The chemical problem at this site is how to cover exposed nonpolar side chains while satisfying the amide side chains and backbone groups scattered among them. The target is a CARD domain-containing protein from Theria, possibly just one domain of it, and the binder is a 69-residue minibinder. All structures here, and all calls on whether a mutation strengthens, weakens or preserves binding, are computed rather than measured.

Target sequence: MADNILRAKRKQFINSVGEGTINGLLDELLEKKVLNQEEMERIKLVNDTVMDKARDLCDSVTRKGPQASQILLTYICNEDVYLAGVLQLS

Starting binder: MDRLEREMVEILRRELPGMSEGRAERIVREAVEAEGEESRGEMRAFLEDAKVDPVVRRLFIIELDPDAN

Backbone model:
């Protein structure tokens, strides 16, 4: 299921995602109620680097399960073609 | 082979037309066995989304046959 995909792609996601896509993901996951406001703010404001934000985001979504992971991966495929290519999702 | 597994085989073979029925059935059986009985509801939900959304269908194929790329 999609959490298995996200787990397998964790390193590539952390090393390759840009801050623009992280912010877009946070907005989408908040809209889809995968994250609540407190979780989104923690990921965005407590982590100092893009890679730390990416690590926190990726791990948080993976722990929420296959449907949450599917929403994240679908967003990447639709909104960040470069990252989707790096993750071999296209 | 039950209904969930047959529908998974059908999508896999449709998306990968060079794949034999025997190989598709083996892939699906192994995937379902690996996920376990408690995950069948979530596998059904993933399959239903893959039927209607080409992006989710691509993710579904990647999960079942990571060498398809």

Target residues are always labelled as such; all others belong to the binder.

## Variant 1: Phe46 to Ser, Glu63 to Leu

In the starting design, Phe46 on helix 3 rests against target Met1 and Gln70. Glu63 on helix 4 touches target Met1, Asn4 and Ile5, hydrogen bonding to the first through its backbone and also to the second. For this variant, predicted affinity falls sharply. No reliable bound structure emerges, and either mutation could be responsible. The starting design remains the current lead.

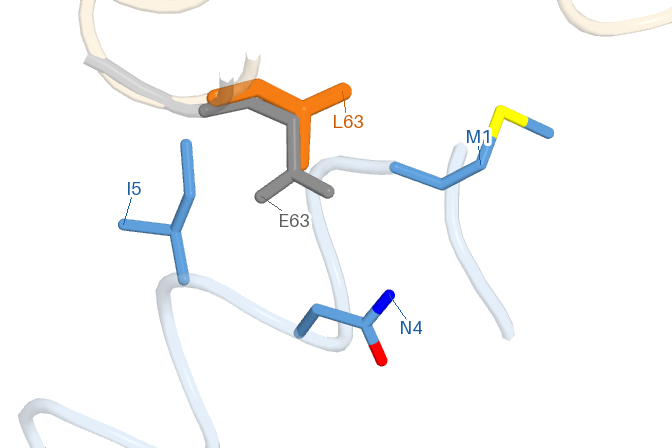
Glu63 to Leu near target Met1, Asn4 and Ile5, with the old side chain gray, the new one orange and target residues blue. Throughout, dashed lines are the polar contacts of just the one model drawn; the text counts only contacts that most of the models share.

## Variant 2: Val52 to Lys

Val52, on helix 3, makes no lasting contact with the target. It seems from the prediction that this variant binds more strongly than the current lead, which it replaces. Lys52 makes no lasting contact either, so the contacts do not explain the gain.

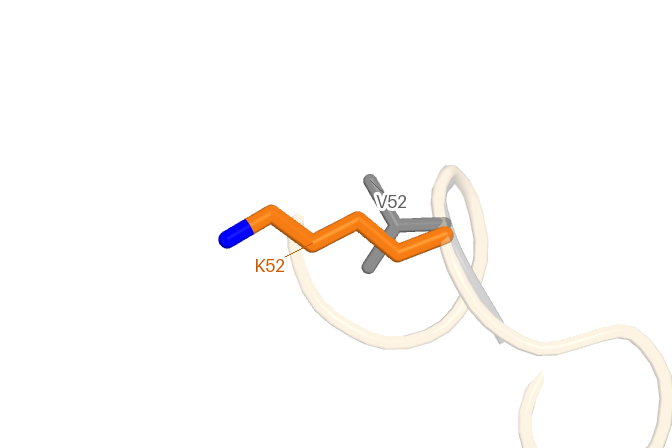
Val52 to Lys, with no target residue near enough to draw.

## Variant 3: Ser39 to Met, Glu63 to His

Ser39 on helix 3 only grazes target Met1, while Glu63 hydrogen bonds to target Met1 and Asn4. It would seem that the pair leaves predicted affinity higher, and both are kept. Met39 now lies against target Met1. His63 retains the backbone bond and the contact with target Ile5 but gives up target Asn4, and Leu59 loses touch with target Ile5. Better burial of the target methionine may outweigh those losses, though the credit cannot be divided.

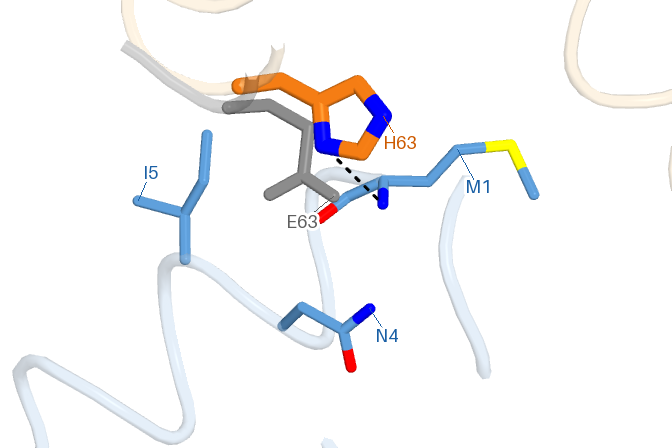
Glu63 to His beside target Met1, Asn4 and Ile5.

## Variant 4: Asp49 to Trp, Val55 to Thr

Asp49 on helix 3 hydrogen bonds to target Gln70, and Val55 on helix 4 sits against target Thr74 and Cys77. Predicted affinity drops steeply relative to the current lead, so neither mutation stays. Thr55 keeps the valine's contacts and adds a hydrogen bond to target Asn78, but Trp49 merely brushes target Gln70. The new bond probably cannot make up for the lost one, or for added polarity at a nonpolar contact.

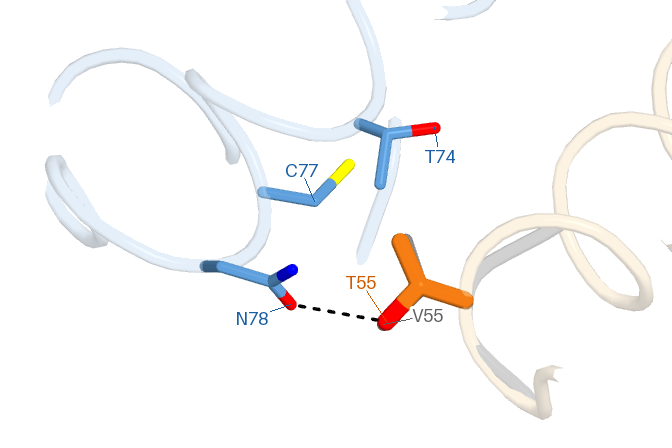
Val55 to Thr with target Thr74, Cys77 and Asn78.

## Variant 5: Asp49 to Glu

Here Asp49, the partner of target Gln70, grows by one methylene. The variant seems to bind less strongly in the model and is discarded. Glu49 has the same charge but loses the hydrogen bond, suggesting that geometry matters more than charge here.

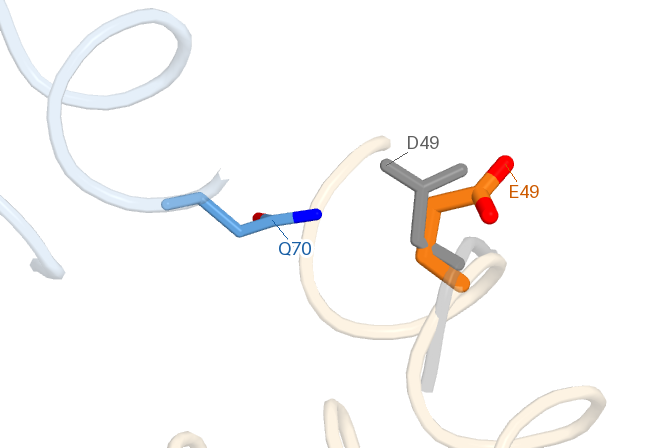
Asp49 to Glu next to target Gln70.

## Variant 6: Met39 to Tyr

Met39 helps cover target Met1. It would seem that tyrosine leaves computed affinity lower, so Met39 stays. Tyr39 still contacts target Met1; perhaps a rigid ring fits less comfortably than a flexible chain.

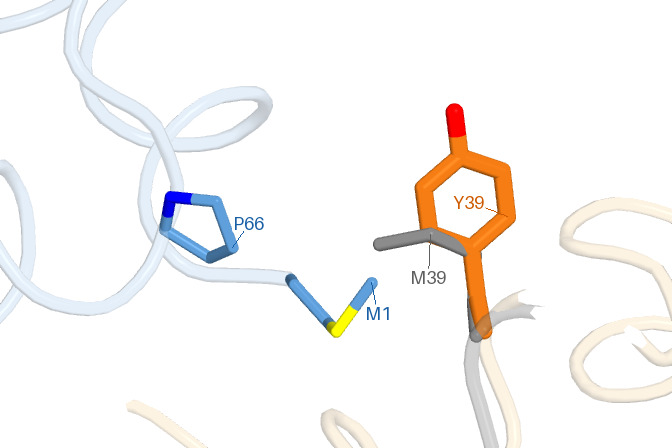
Met39 to Tyr with target Met1 and Pro66.

## Variant 7: Arg58 to Asn, His63 to Trp

Arg58 on helix 4 skims target Leu89 and Ser90. His63 touches target Met1 and Ile5 and bonds to the former's backbone. For this variant, predicted affinity rises, making it the current lead. Asn58 hydrogen bonds to the backbone of target Leu89, while Trp63 covers target Met1 and Ile5 without the histidine's bond. The new bond, the broader ring or both may help, even though Glu35 now sits near the like-charged target Asp3.

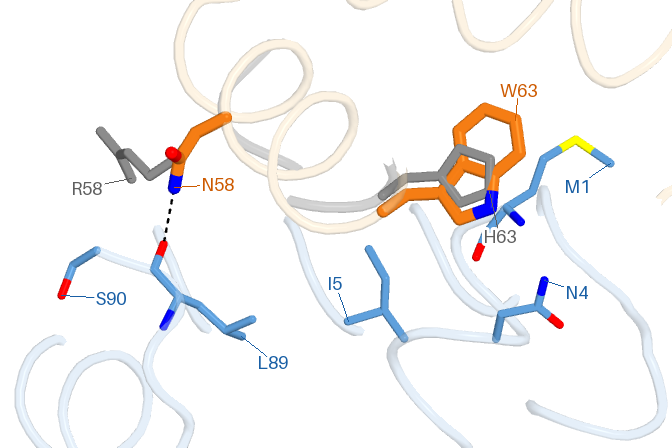
His63 to Trp and Arg58 to Asn with target Met1, Asn4, Ile5, Leu89 and Ser90.

## Variant 8: Asn69 to Gln

Asn69, in the terminal loop, hydrogen bonds to the backbone of target Gln88. The modelled variant seems to bind about as strongly as the current lead and is not adopted. Gln69 only grazes target Gln88 and Ser90, so that peripheral bond is probably worth little.

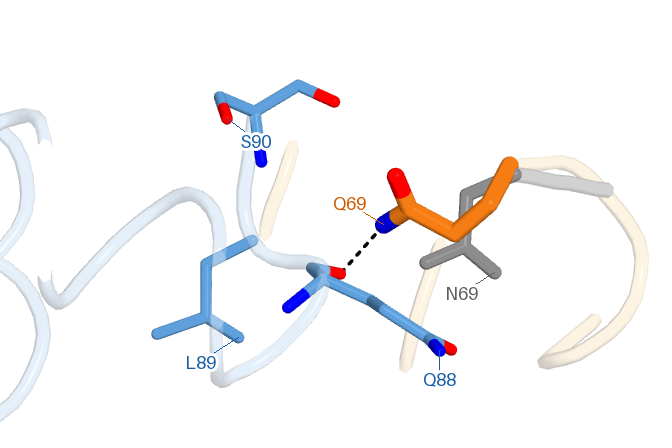
Asn69 to Gln near target Gln88, Leu89 and Ser90.

## Variant 9: Met43 to Trp, Phe46 to Ile

Both helix 3 residues contact target Met1, and Phe46 also meets target Gln70. It would seem that these mutations leave predicted affinity far lower, and both are dropped. Trp43 and Ile46 keep those contacts, Ile46 adds target Pro66 and Gln67, and Val56 gains target Gln70. However, Glu35 loses its backbone bond to target Met1, Glu42 loses contact with that residue, and Asp49 no longer bonds to target Gln70. Reshaping this cluster apparently disturbs its neighbours.

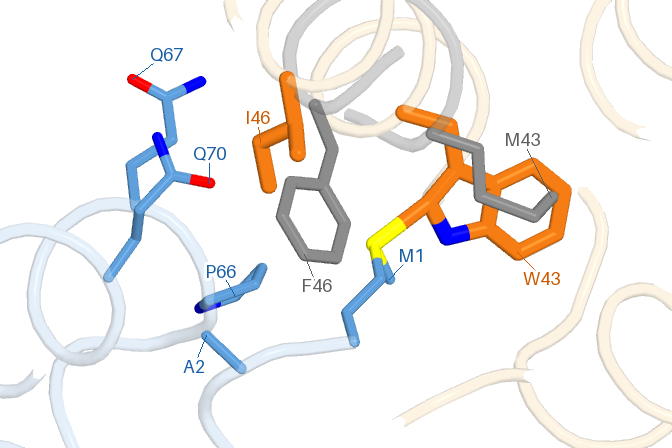
Phe46 to Ile and Met43 to Trp among target Met1, Ala2, Pro66, Gln67 and Gln70.

## Variant 10: Phe46 to Lys, Trp63 to Met

Phe46 and Trp63 both border target Met1, reaching target Gln70 and Ile5 respectively. Computed affinity falls a long way, and the current lead stands. The model finds no dependable binding arrangement. Removing both rings while putting a charge beside a nonpolar side chain is a plausible cause.

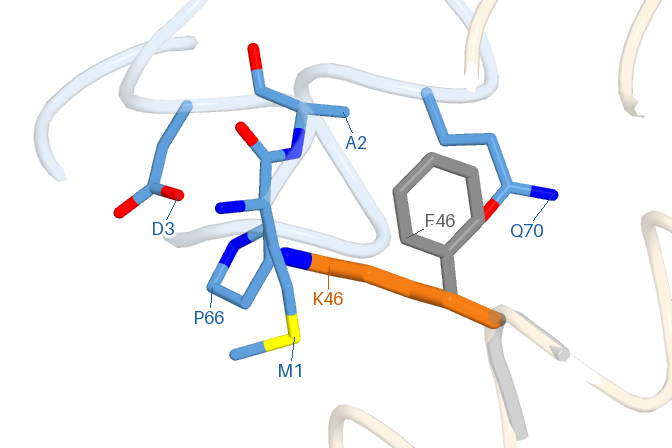
Phe46 to Lys, overlaid on the earlier design's pose, with target Met1, Ala2, Asp3, Pro66 and Gln70.

## Variant 11: Asp49 to Ser

Asp49 offers target Gln70 a carboxylate to bond with. It seems that the serine variant matches the current lead in predicted binding, and Asp49 stays. Ser49 preserves the hydrogen bond. Taken with the glutamate result, this suggests that a short polar side chain suffices, charged or not.

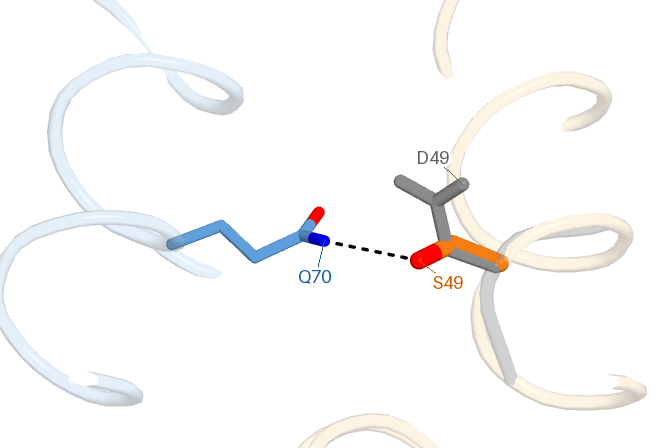
Asp49 to Ser next to target Gln70.

## Variant 12: Met43 to Arg, Phe46 to Ile

Met43 and Phe46 lie about a helical turn apart, both against target Met1. It would seem that this pair leaves expected affinity much lower, and it is rejected. There is no trustworthy complex to inspect. Every variant lacking Phe46 fares badly, which implicates the ring, although each carries a second mutation.

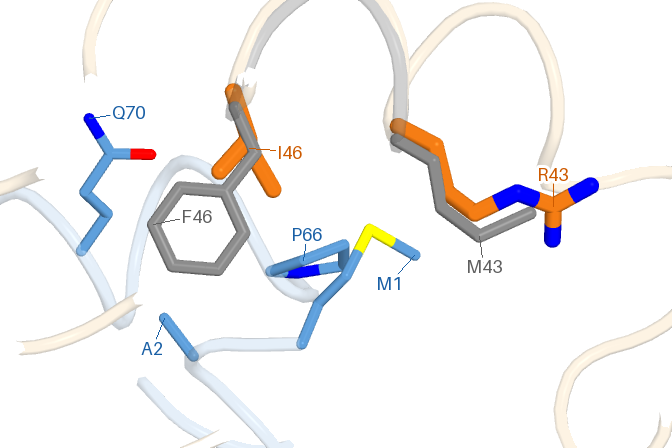
Phe46 to Ile and Met43 to Arg, overlaid on the earlier design's pose, with target Met1, Ala2, Pro66 and Gln70.

## Variant 13: Met39 to Lys, Glu42 to Asp

In the current lead, both of these helix 3 residues touch target Met1 and Pro66. Predicted affinity stays level, and neither mutation is carried forward. Asp42 keeps both contacts, while Lys39 keeps only target Met1, perhaps using its methylene chain much as methionine does.

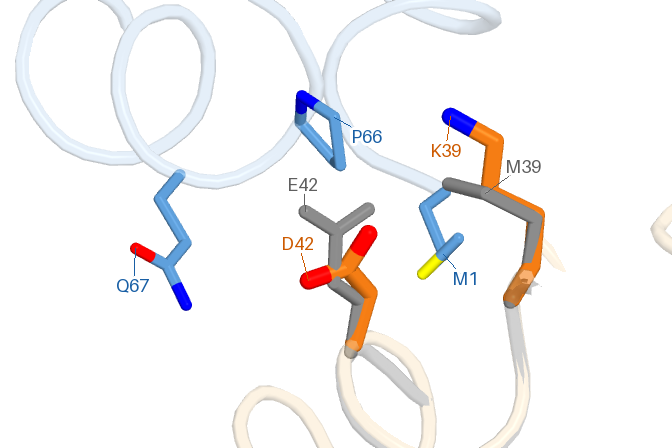
Glu42 to Asp and Met39 to Lys with target Met1, Pro66 and Gln67.

## Variant 14: Glu42 to Asp, Trp63 to Glu

Glu42 meets target Met1 and Pro66, and Trp63 covers target Met1 and Ile5. The variant seems to bind less strongly in the model and is set aside. Glu63 regains its hydrogen bonds to target Met1 and Asn4, but Ile62 loses target Ile5. Since Asp42 holds its contacts and is tolerated in variant 13, position 63 is the likelier cause: nonpolar coverage may be worth more there than bonds that require stripping water from a carboxylate.

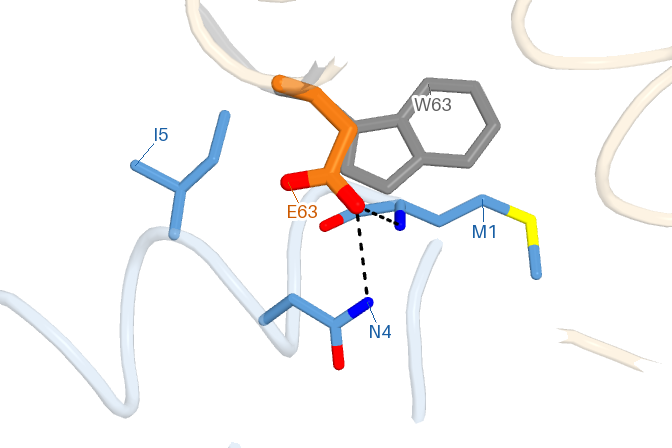
Trp63 to Glu beside target Met1, Asn4 and Ile5.

## Variant 15: Met39 to Lys

Met39, which spans target Met1 and Pro66, now changes alone. It would seem that lysine leaves predicted affinity where it was, so Met39 remains. Lys39 again contacts only target Met1, suggesting that reaching target Pro66 from here is optional.

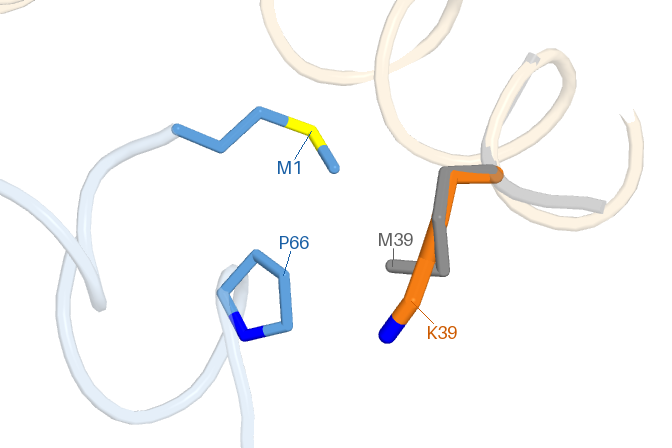
Met39 to Lys with target Met1 and Pro66.

## Variant 16: Met43 to Leu

Met43 touches only target Met1. For this variant, computed affinity holds steady, and the current lead is unchanged. Leu43 makes the same contact, so a similarly sized nonpolar side chain appears sufficient. Glu35 is no longer close to target Asp3, with no evident benefit.

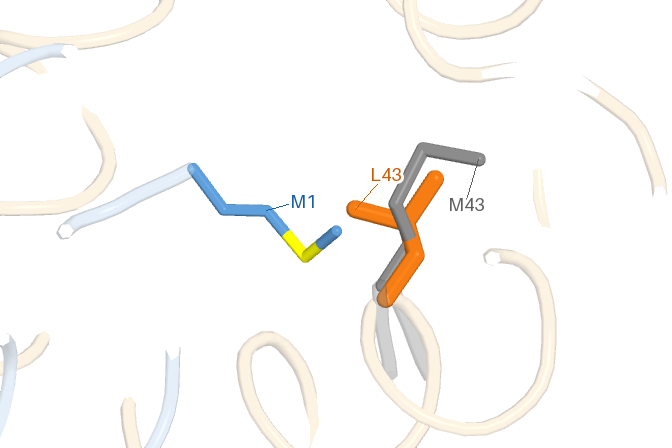
Met43 to Leu against target Met1.

## The final design and what the target wants

The best design is variant 7, which carries Ser39 to Met, Val52 to Lys, Arg58 to Asn and Glu63 to Trp. It is predicted to bind far more strongly than the start.

Final binder: MDRLEREMVEILRRELPGMSEGRAERIVREAVEAEGEEMRGEMRAFLEDAKKDPVVRNLFIIWLDPDAN

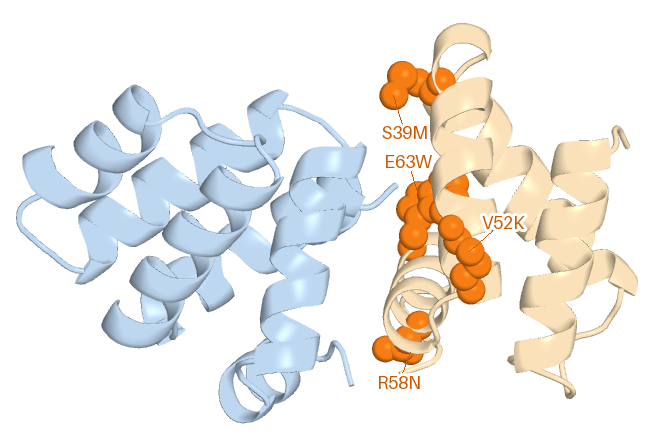
The whole final complex, with the target pale blue, the binder pale orange and side chains that differ from the start as orange spheres.

The predictions favor a binder that surrounds target Met1. That means aromatic residues at 46 and 63 (Phe and Trp, though neither position is mutated alone), a medium-sized nonpolar residue such as Met or Leu at 43, and a flexible chain such as Met or Lys at 39. Glu35 and either Glu or Asp at 42 complete the enclosure.

Farther out, they favor a short hydrogen bonding residue, Asp or Ser, at 49 for target Gln70. Val55, Leu59 and Ile62 provide a nonpolar face for target Thr74, Cys77, Leu73, Ile5 and Leu89, and Asn58 bonds to the target backbone. Lys52 is favored without a clear structural reason, while position 69 accepts Asn or Gln.

The predictions argue against replacing Phe46, lengthening residue 49 or putting Tyr at 39. With less certainty, they also disfavor Trp or Arg at 43 and a return to Glu at 63.